# Swap by Swap: A Minibinder for an Archaeal DUF167 Domain-Containing Protein

The target is a DUF167 domain-containing protein from Archaea, and the binder is a 92-residue minibinder. Every structure and binding outcome described here was computed by a prediction model; none was measured.

Target: MTKEKMINPSEYVINNSLRILVKPGKKRNCVLGYDYKKKALLIEVKAPPHNNEANKEVVRFLSKLLRRKIRIKSGHTAKLKTLVVH

Starting design: PLSKEELAEKFKRLLRDMFEEELRKAKENPKEAPFLEAMPMSEEDRVDALATAINFFFFQQGLEPPTEEELEEYLPMALEIGEEYKKKLEAQ

## D45T + Q60L

Both residues sit on the binder's helix 3. D45 forms salt bridges with the target's R60 and K64, while Q60's side chain hydrogen-bonds to the backbone of K5 and I7 and packs against I7. What happens when threonine replaces the charge and leucine replaces the amide?

Prediction: the design is predicted to bind much more weakly, so the start remains the best design so far. T45 only grazes K64, and L60 keeps the I7 packing without the hydrogen bonds. The likely reason is that neither new side chain can replace the lost polar interactions, though the pair doesn't show which loss matters more.

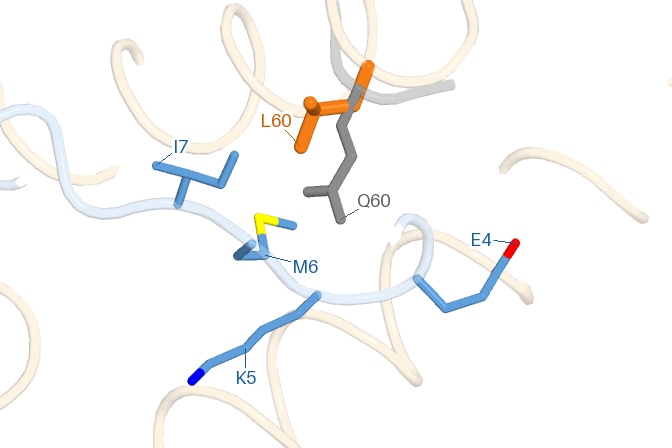
Q60L beside the target's E4, K5, M6 and I7, with the old side chain in gray, the new one in orange and the target's residues in blue. The close-ups each come from a single predicted structure, whose polar contacts are dashed; only those that persist from model to model count as bonds in the text.

## Q60V + Q61M

Q60 comes up again, this time with its neighbor Q61, which hydrogen-bonds to the target's E4. Can two hydrophobic side chains serve in place of two amides?

Prediction: computed binding goes down sharply, and the starting design is kept. V60 still packs on I7 but loses the backbone hydrogen bonds, and M61 makes only slight contact with E4. Valine and methionine side chains can't hydrogen-bond, which probably hurts beside a charged residue and exposed backbone. The two swaps can't be separated.

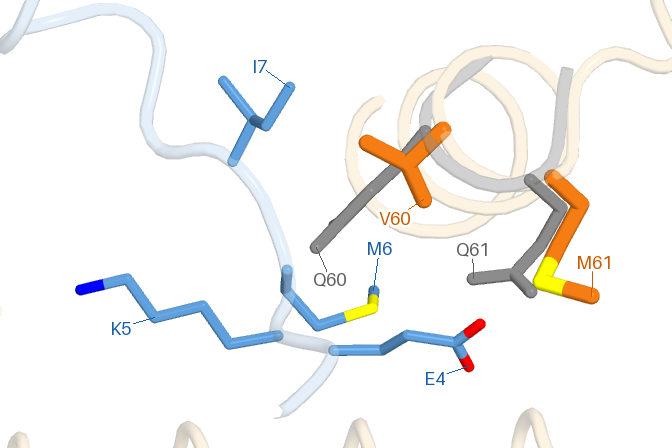
Q60V and Q61M near the target's E4, K5, M6 and I7.

## F59M

F59, also on helix 3, lies against G33, Y34 and Y36 of the target. Does this spot need an aromatic ring, or will a flexible, unbranched hydrophobic side chain do?

Prediction: predicted binding is essentially unchanged, so the swap is not carried forward. M59 still packs on G33 and Y34 but gives up Y36. Methionine is also sizeable and greasy, which may be why it stands in so well.

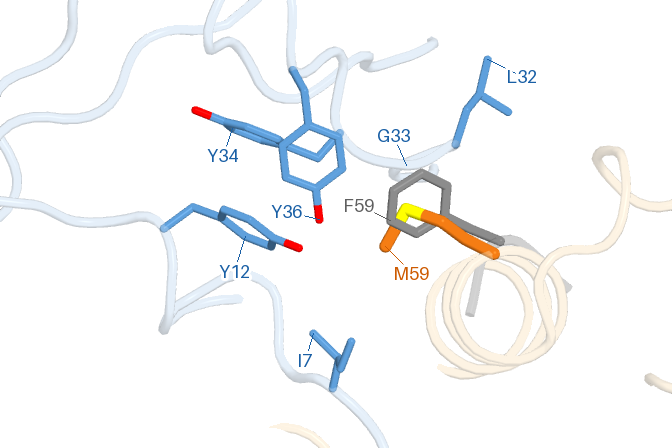
F59M with the target's I7, Y12, L32, G33, Y34 and Y36.

## R13E + T52A

R13 on helix 1 has no steady contact with the target. T52, in the middle of helix 3, hydrogen-bonds through its side chain to the backbone of V31 and packs on V31 and L65. What if R13 becomes acidic and T52 loses its hydroxyl?

Prediction: the design is expected to lose a great deal of affinity, and the start still leads. E13 scarcely reaches the target's K3, while A52 keeps L65 but loses both contacts with V31. Alanine has no side-chain group to make that hydrogen bond, a plausible cause, although R13E came along with it.

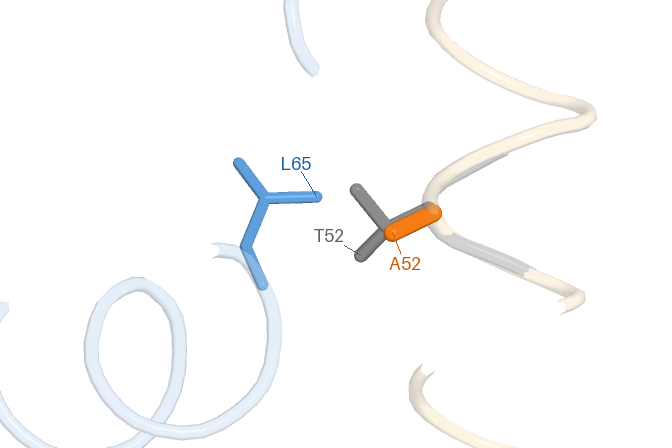
T52A beside the target's L65, with the old binder laid onto the new pose.

## F59V + E68D

Here F59 is shortened to valine, and E68 on helix 4, which forms a salt bridge with the target's R28, becomes the shorter aspartate. How much reach do these two places need?

Prediction: predicted binding is greatly reduced, and neither swap is kept. V59 loses G33, Y34 and Y36 and just brushes L32; D68 has no steady partner. Both new side chains are smaller, so lost reach is the likely problem, with the blame unassigned between them.

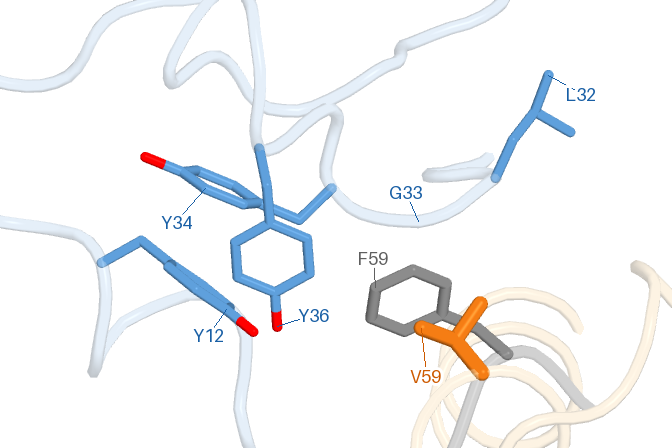
F59V near the target's Y12, L32, G33, Y34 and Y36.

## F56H

F56 on helix 3 is the most deeply engaged residue in the starting design, packing on the target's I7, P9, Y12, V31, L32, G33 and L41. Can histidine, a smaller and more polar ring, take its place?

Prediction: the design is predicted to bind far more weakly, and F56 stays. The model doesn't settle on a reliable placement for H56, so its contacts can't be read. A polar ring is probably a poor match for such a largely hydrophobic pocket.

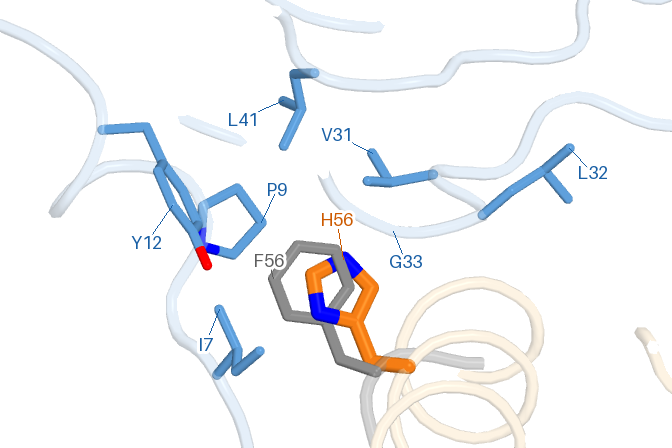
F56H among the target's I7, P9, Y12, V31, L32, G33 and L41.

## N55I + F56Y

N55 packs on the target's L32, right beside F56. This design puts a branched hydrophobic residue at 55 and adds a hydroxyl to the ring at 56. Does the pocket accept the change?

Prediction: computed binding falls steeply, so both original residues remain. Neither new side chain is placed with confidence. One possibility is that the added hydroxyl is unwelcome among hydrophobic neighbors, but the bulkier I55 could equally be at fault.

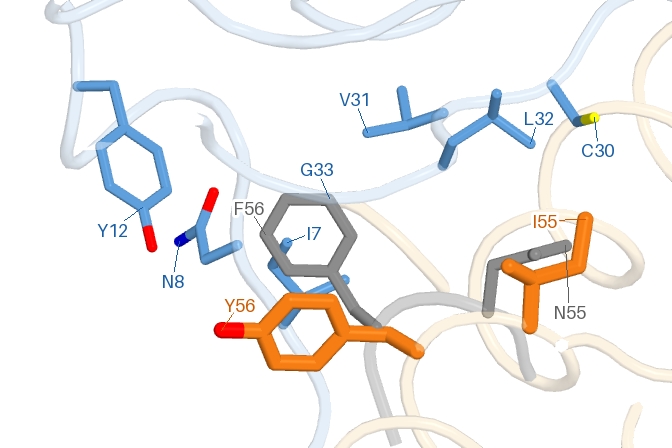
N55I and F56Y with the target's I7, N8, Y12, C30, V31, L32 and G33.

## L15F

L15 on helix 1 packs on the target's M6, a loop residue. Would a larger, aromatic side chain suit that methionine better?

Prediction: the design is predicted to bind more tightly, and F15 joins the best design so far. F15 still packs on M6, and on helix 3 T52 now reaches P9, N55 reaches C30 and F56 reaches N8. The larger ring offers M6 more hydrophobic surface, a likely source of the gain.

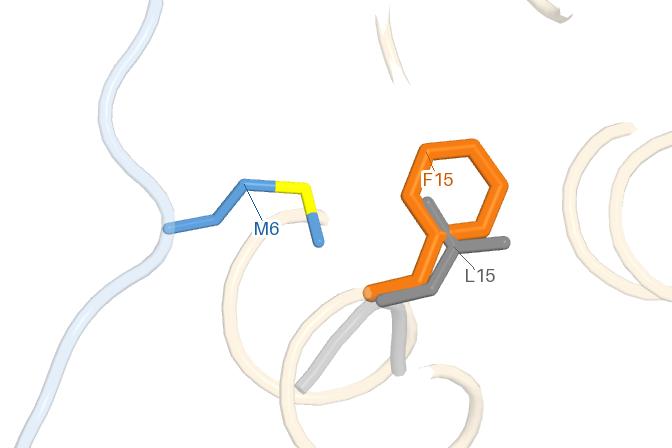
L15F against the target's M6.

## F35Y + E44D

F35 on helix 2 hydrogen-bonds to the target's R67 through its own backbone, not its ring. E44 on helix 3 forms a salt bridge with K46. What do an added hydroxyl and a shortened acid do here?

Prediction: predicted binding is about the same, so neither swap is adopted. Y35 loses the steady contact with R67, and D44 hardly meets K46. Perhaps these contacts at the edge contribute little, since weakening both costs nothing noticeable.

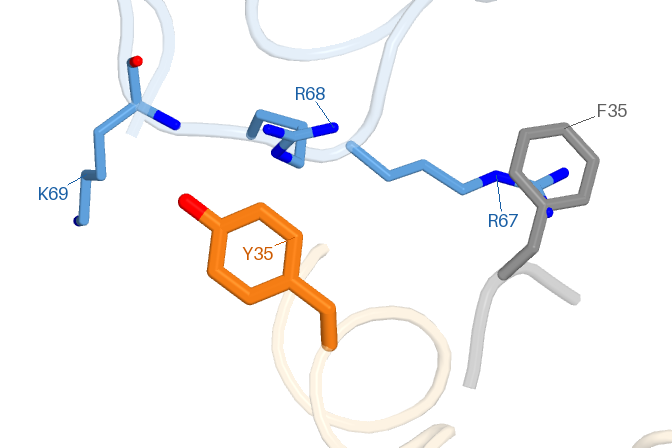
F35Y near the target's R67, R68 and K69, with the old binder laid onto the new pose.

## F15H + D48F

This design changes the new F15 to histidine and also alters D48 on helix 3, which hydrogen-bonds to the target's N29 and packs on N29 and F61. Can a ring replace the acid at 48 while a more polar ring sits at 15?

Prediction: the design is expected to have reduced affinity, and F15 and D48 both stay. H15 still packs on M6, and F48 packs on R28, N29 and F61. Phenylalanine gains packing but brings no charge or hydrogen bond to a basic neighborhood, which may explain part of the loss; F15H may explain the rest.

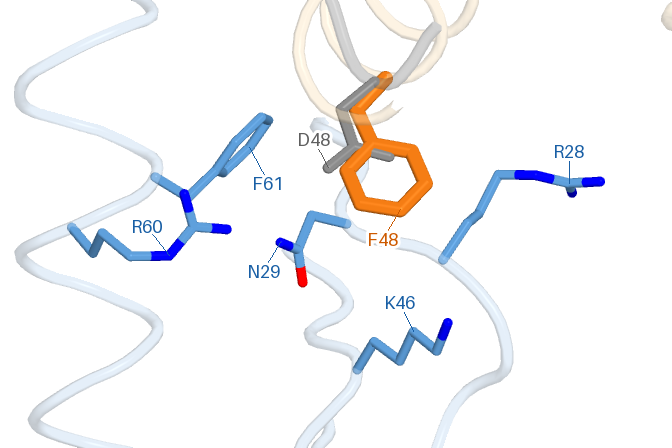
D48F beside the target's R28, N29, K46, R60 and F61.

## N55A + F56M

Positions 55 and 56 change together again. N55 now packs on the target's C30 and L32, and F56 fills the pocket around I7, N8, P9, Y12, V31, L32, G33 and L41. What if 55 shrinks and 56 swaps its ring for a flexible chain?

Prediction: computed binding goes up, and A55 and M56 both enter the best design so far. Yet the contacts thin out: A55 keeps only L32, M56 keeps P9 and V31, and F11 and F15 no longer pack on M6. The contacts therefore don't explain the gain. Both new side chains are at least compatible with a hydrophobic surface.

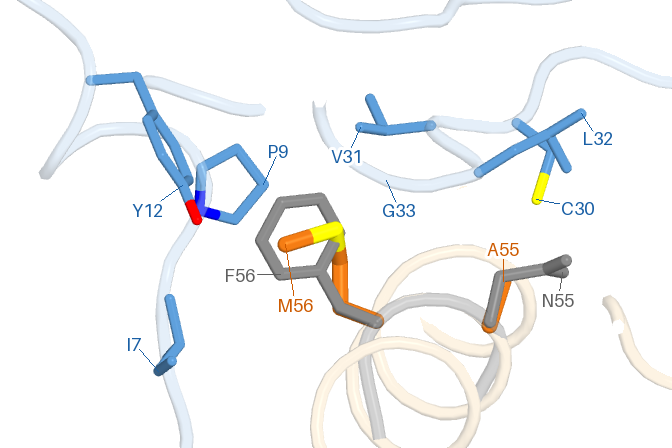
N55A and F56M with the target's I7, P9, Y12, C30, V31, L32 and G33.

## M41R + A55S

M41, in the loop before helix 3, lightly touches the target's K64, and A55 packs on L32. Does a positive charge at 41 or a small hydroxyl at 55 matter?

Prediction: predicted binding is unchanged, and the best design so far stands. R41 touches K64 as lightly as before, and S55 still packs on L32. Serine is nearly as small as alanine, which probably lets it fit the same space.

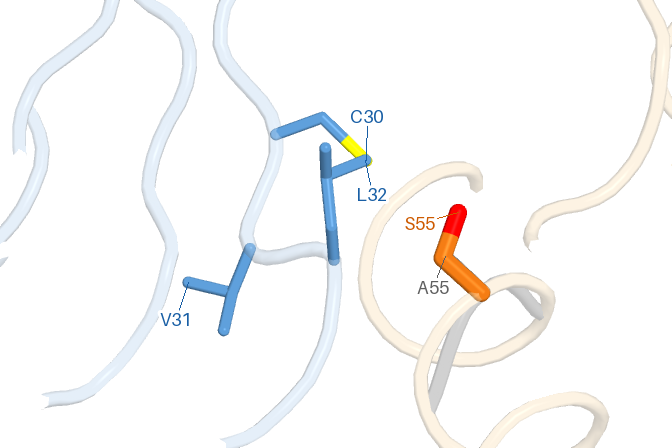
A55S near the target's C30, V31 and L32.

## P34G + A55R

P34 on helix 2 makes a backbone hydrogen bond to the target's R67. This design replaces it with glycine and places a long, charged arginine at 55. Is there room, and is the charge welcome?

Prediction: the design is predicted to bind much more weakly, and both swaps are dropped. G34 loses its contact with R67. R55 packs on C30 and L32 but sits near R28, another positive charge. That repulsion is a likely cost, though P34G may share the blame.

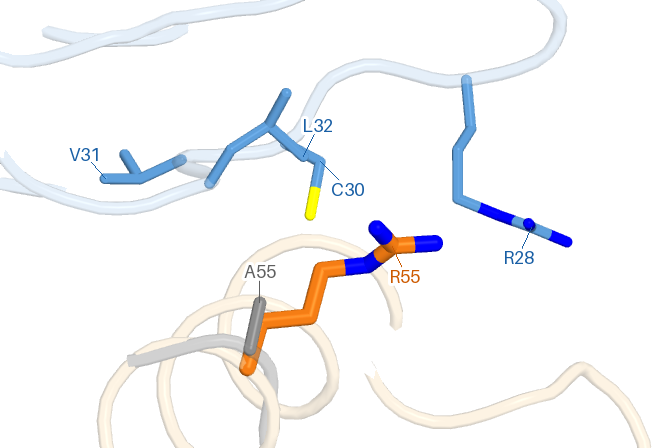
A55R beside the target's R28, C30, V31 and L32.

## L14W + D48H

L14 on helix 1 packs on the target's E4 and M6, while D48 keeps its hydrogen bond to N29 and its packing on N29 and F61. How do a much larger ring at 14 and a histidine at 48 fare?

Prediction: affinity is expected to drop severely, so L14 and D48 remain. Neither new side chain has a dependable modelled position. Losing D48's negative charge near basic residues is one plausible cause, and tryptophan's bulk is another.

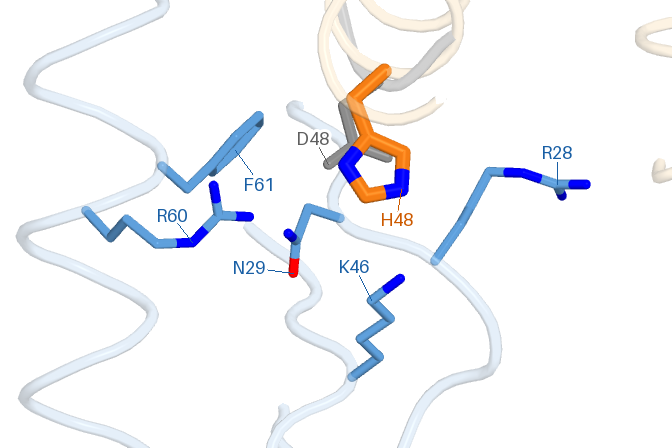
D48H near the target's R28, N29, K46, R60 and F61, with the variant laid onto the earlier design's pose.

## P40V + M41G

P40, at the end of helix 2, has no steady target contact, and M41 only skims K64. Can changes this far from the main contacts alter binding?

Prediction: predicted binding is improved, and V40 and G41 are carried forward. Neither touches the target steadily, and the one new feature, E44 coming close to the target's E57, pairs like charges. The contacts don't account for the gain; a change in the binder's own shape is possible but not shown.

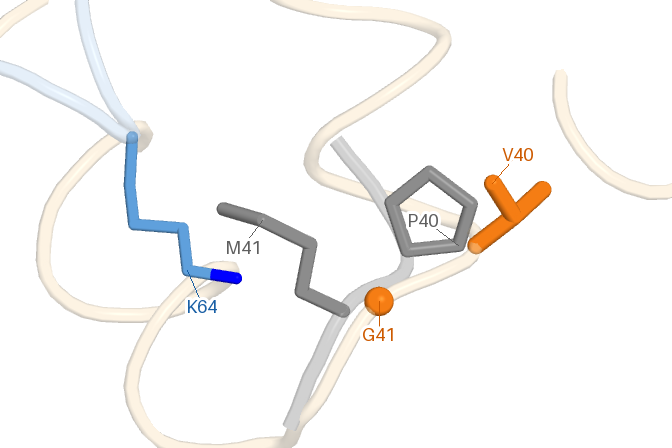
P40V and M41G near the target's K64.

## F11M + A38G

F11 on helix 1 lightly touches the target's M6, and A38 on helix 2 lightly touches R67. Do these marginal positions respond to a flexible chain and a bare glycine?

Prediction: computed binding holds steady, so the swaps are left out. M11 has no steady contact, and G38 touches R67 as slightly as A38 did. Elsewhere, M56 trades P9 and V31 for I7. With so little contact to lose at 11 and 38, a neutral result is unsurprising.

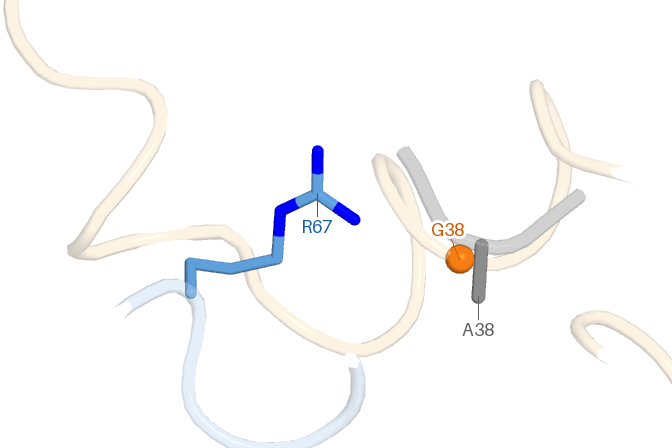
A38G beside the target's R67.

## The final design

The overall best design carries L15F, N55A, F56M, P40V and M41G. It is predicted to bind far more tightly than the start.

Final design: PLSKEELAEKFKRLFRDMFEEELRKAKENPKEAPFLEAMVGSEEDRVDALATAIAMFFFQQGLEPPTEEELEEYLPMALEIGEEYKKKLEAQ

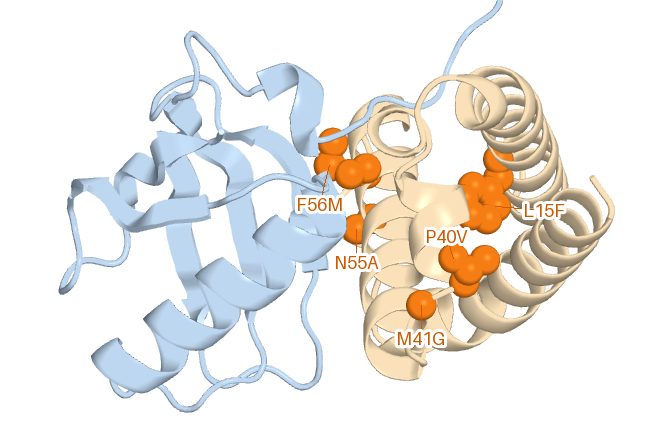
The whole final complex, with the target in pale blue, the binder in pale orange and the side chains that differ from the start as orange spheres.

## What this target wants from a binder

The predictions favor a binder whose helix 3 carries the interface, supported by helix 1. At 56, facing P9 and V31, they favor a flexible hydrophobic side chain: methionine came with a gain, alongside N55A, while histidine alone failed and tyrosine failed together with N55I. At 55, small residues look safe and arginine or isoleucine risky, though every swap there had a partner. At 59, phenylalanine and methionine serve equally well, while valine appears too short. At 15, phenylalanine suits M6 better than leucine does.

Polar positions need equal care. The predictions favor keeping Q60 and T52, whose side chains hydrogen-bond to the target's backbone, and keeping acids at 45 and 48, close to R60. Every design that replaced one of these four lost predicted affinity, although always with a second swap present. The edge is more forgiving: changes at 11, 35, 38 and 44 made little difference. What to avoid, then, is polarity in the pocket at 56, added positive charge near R28, and greasy replacements for side chains that hydrogen-bond.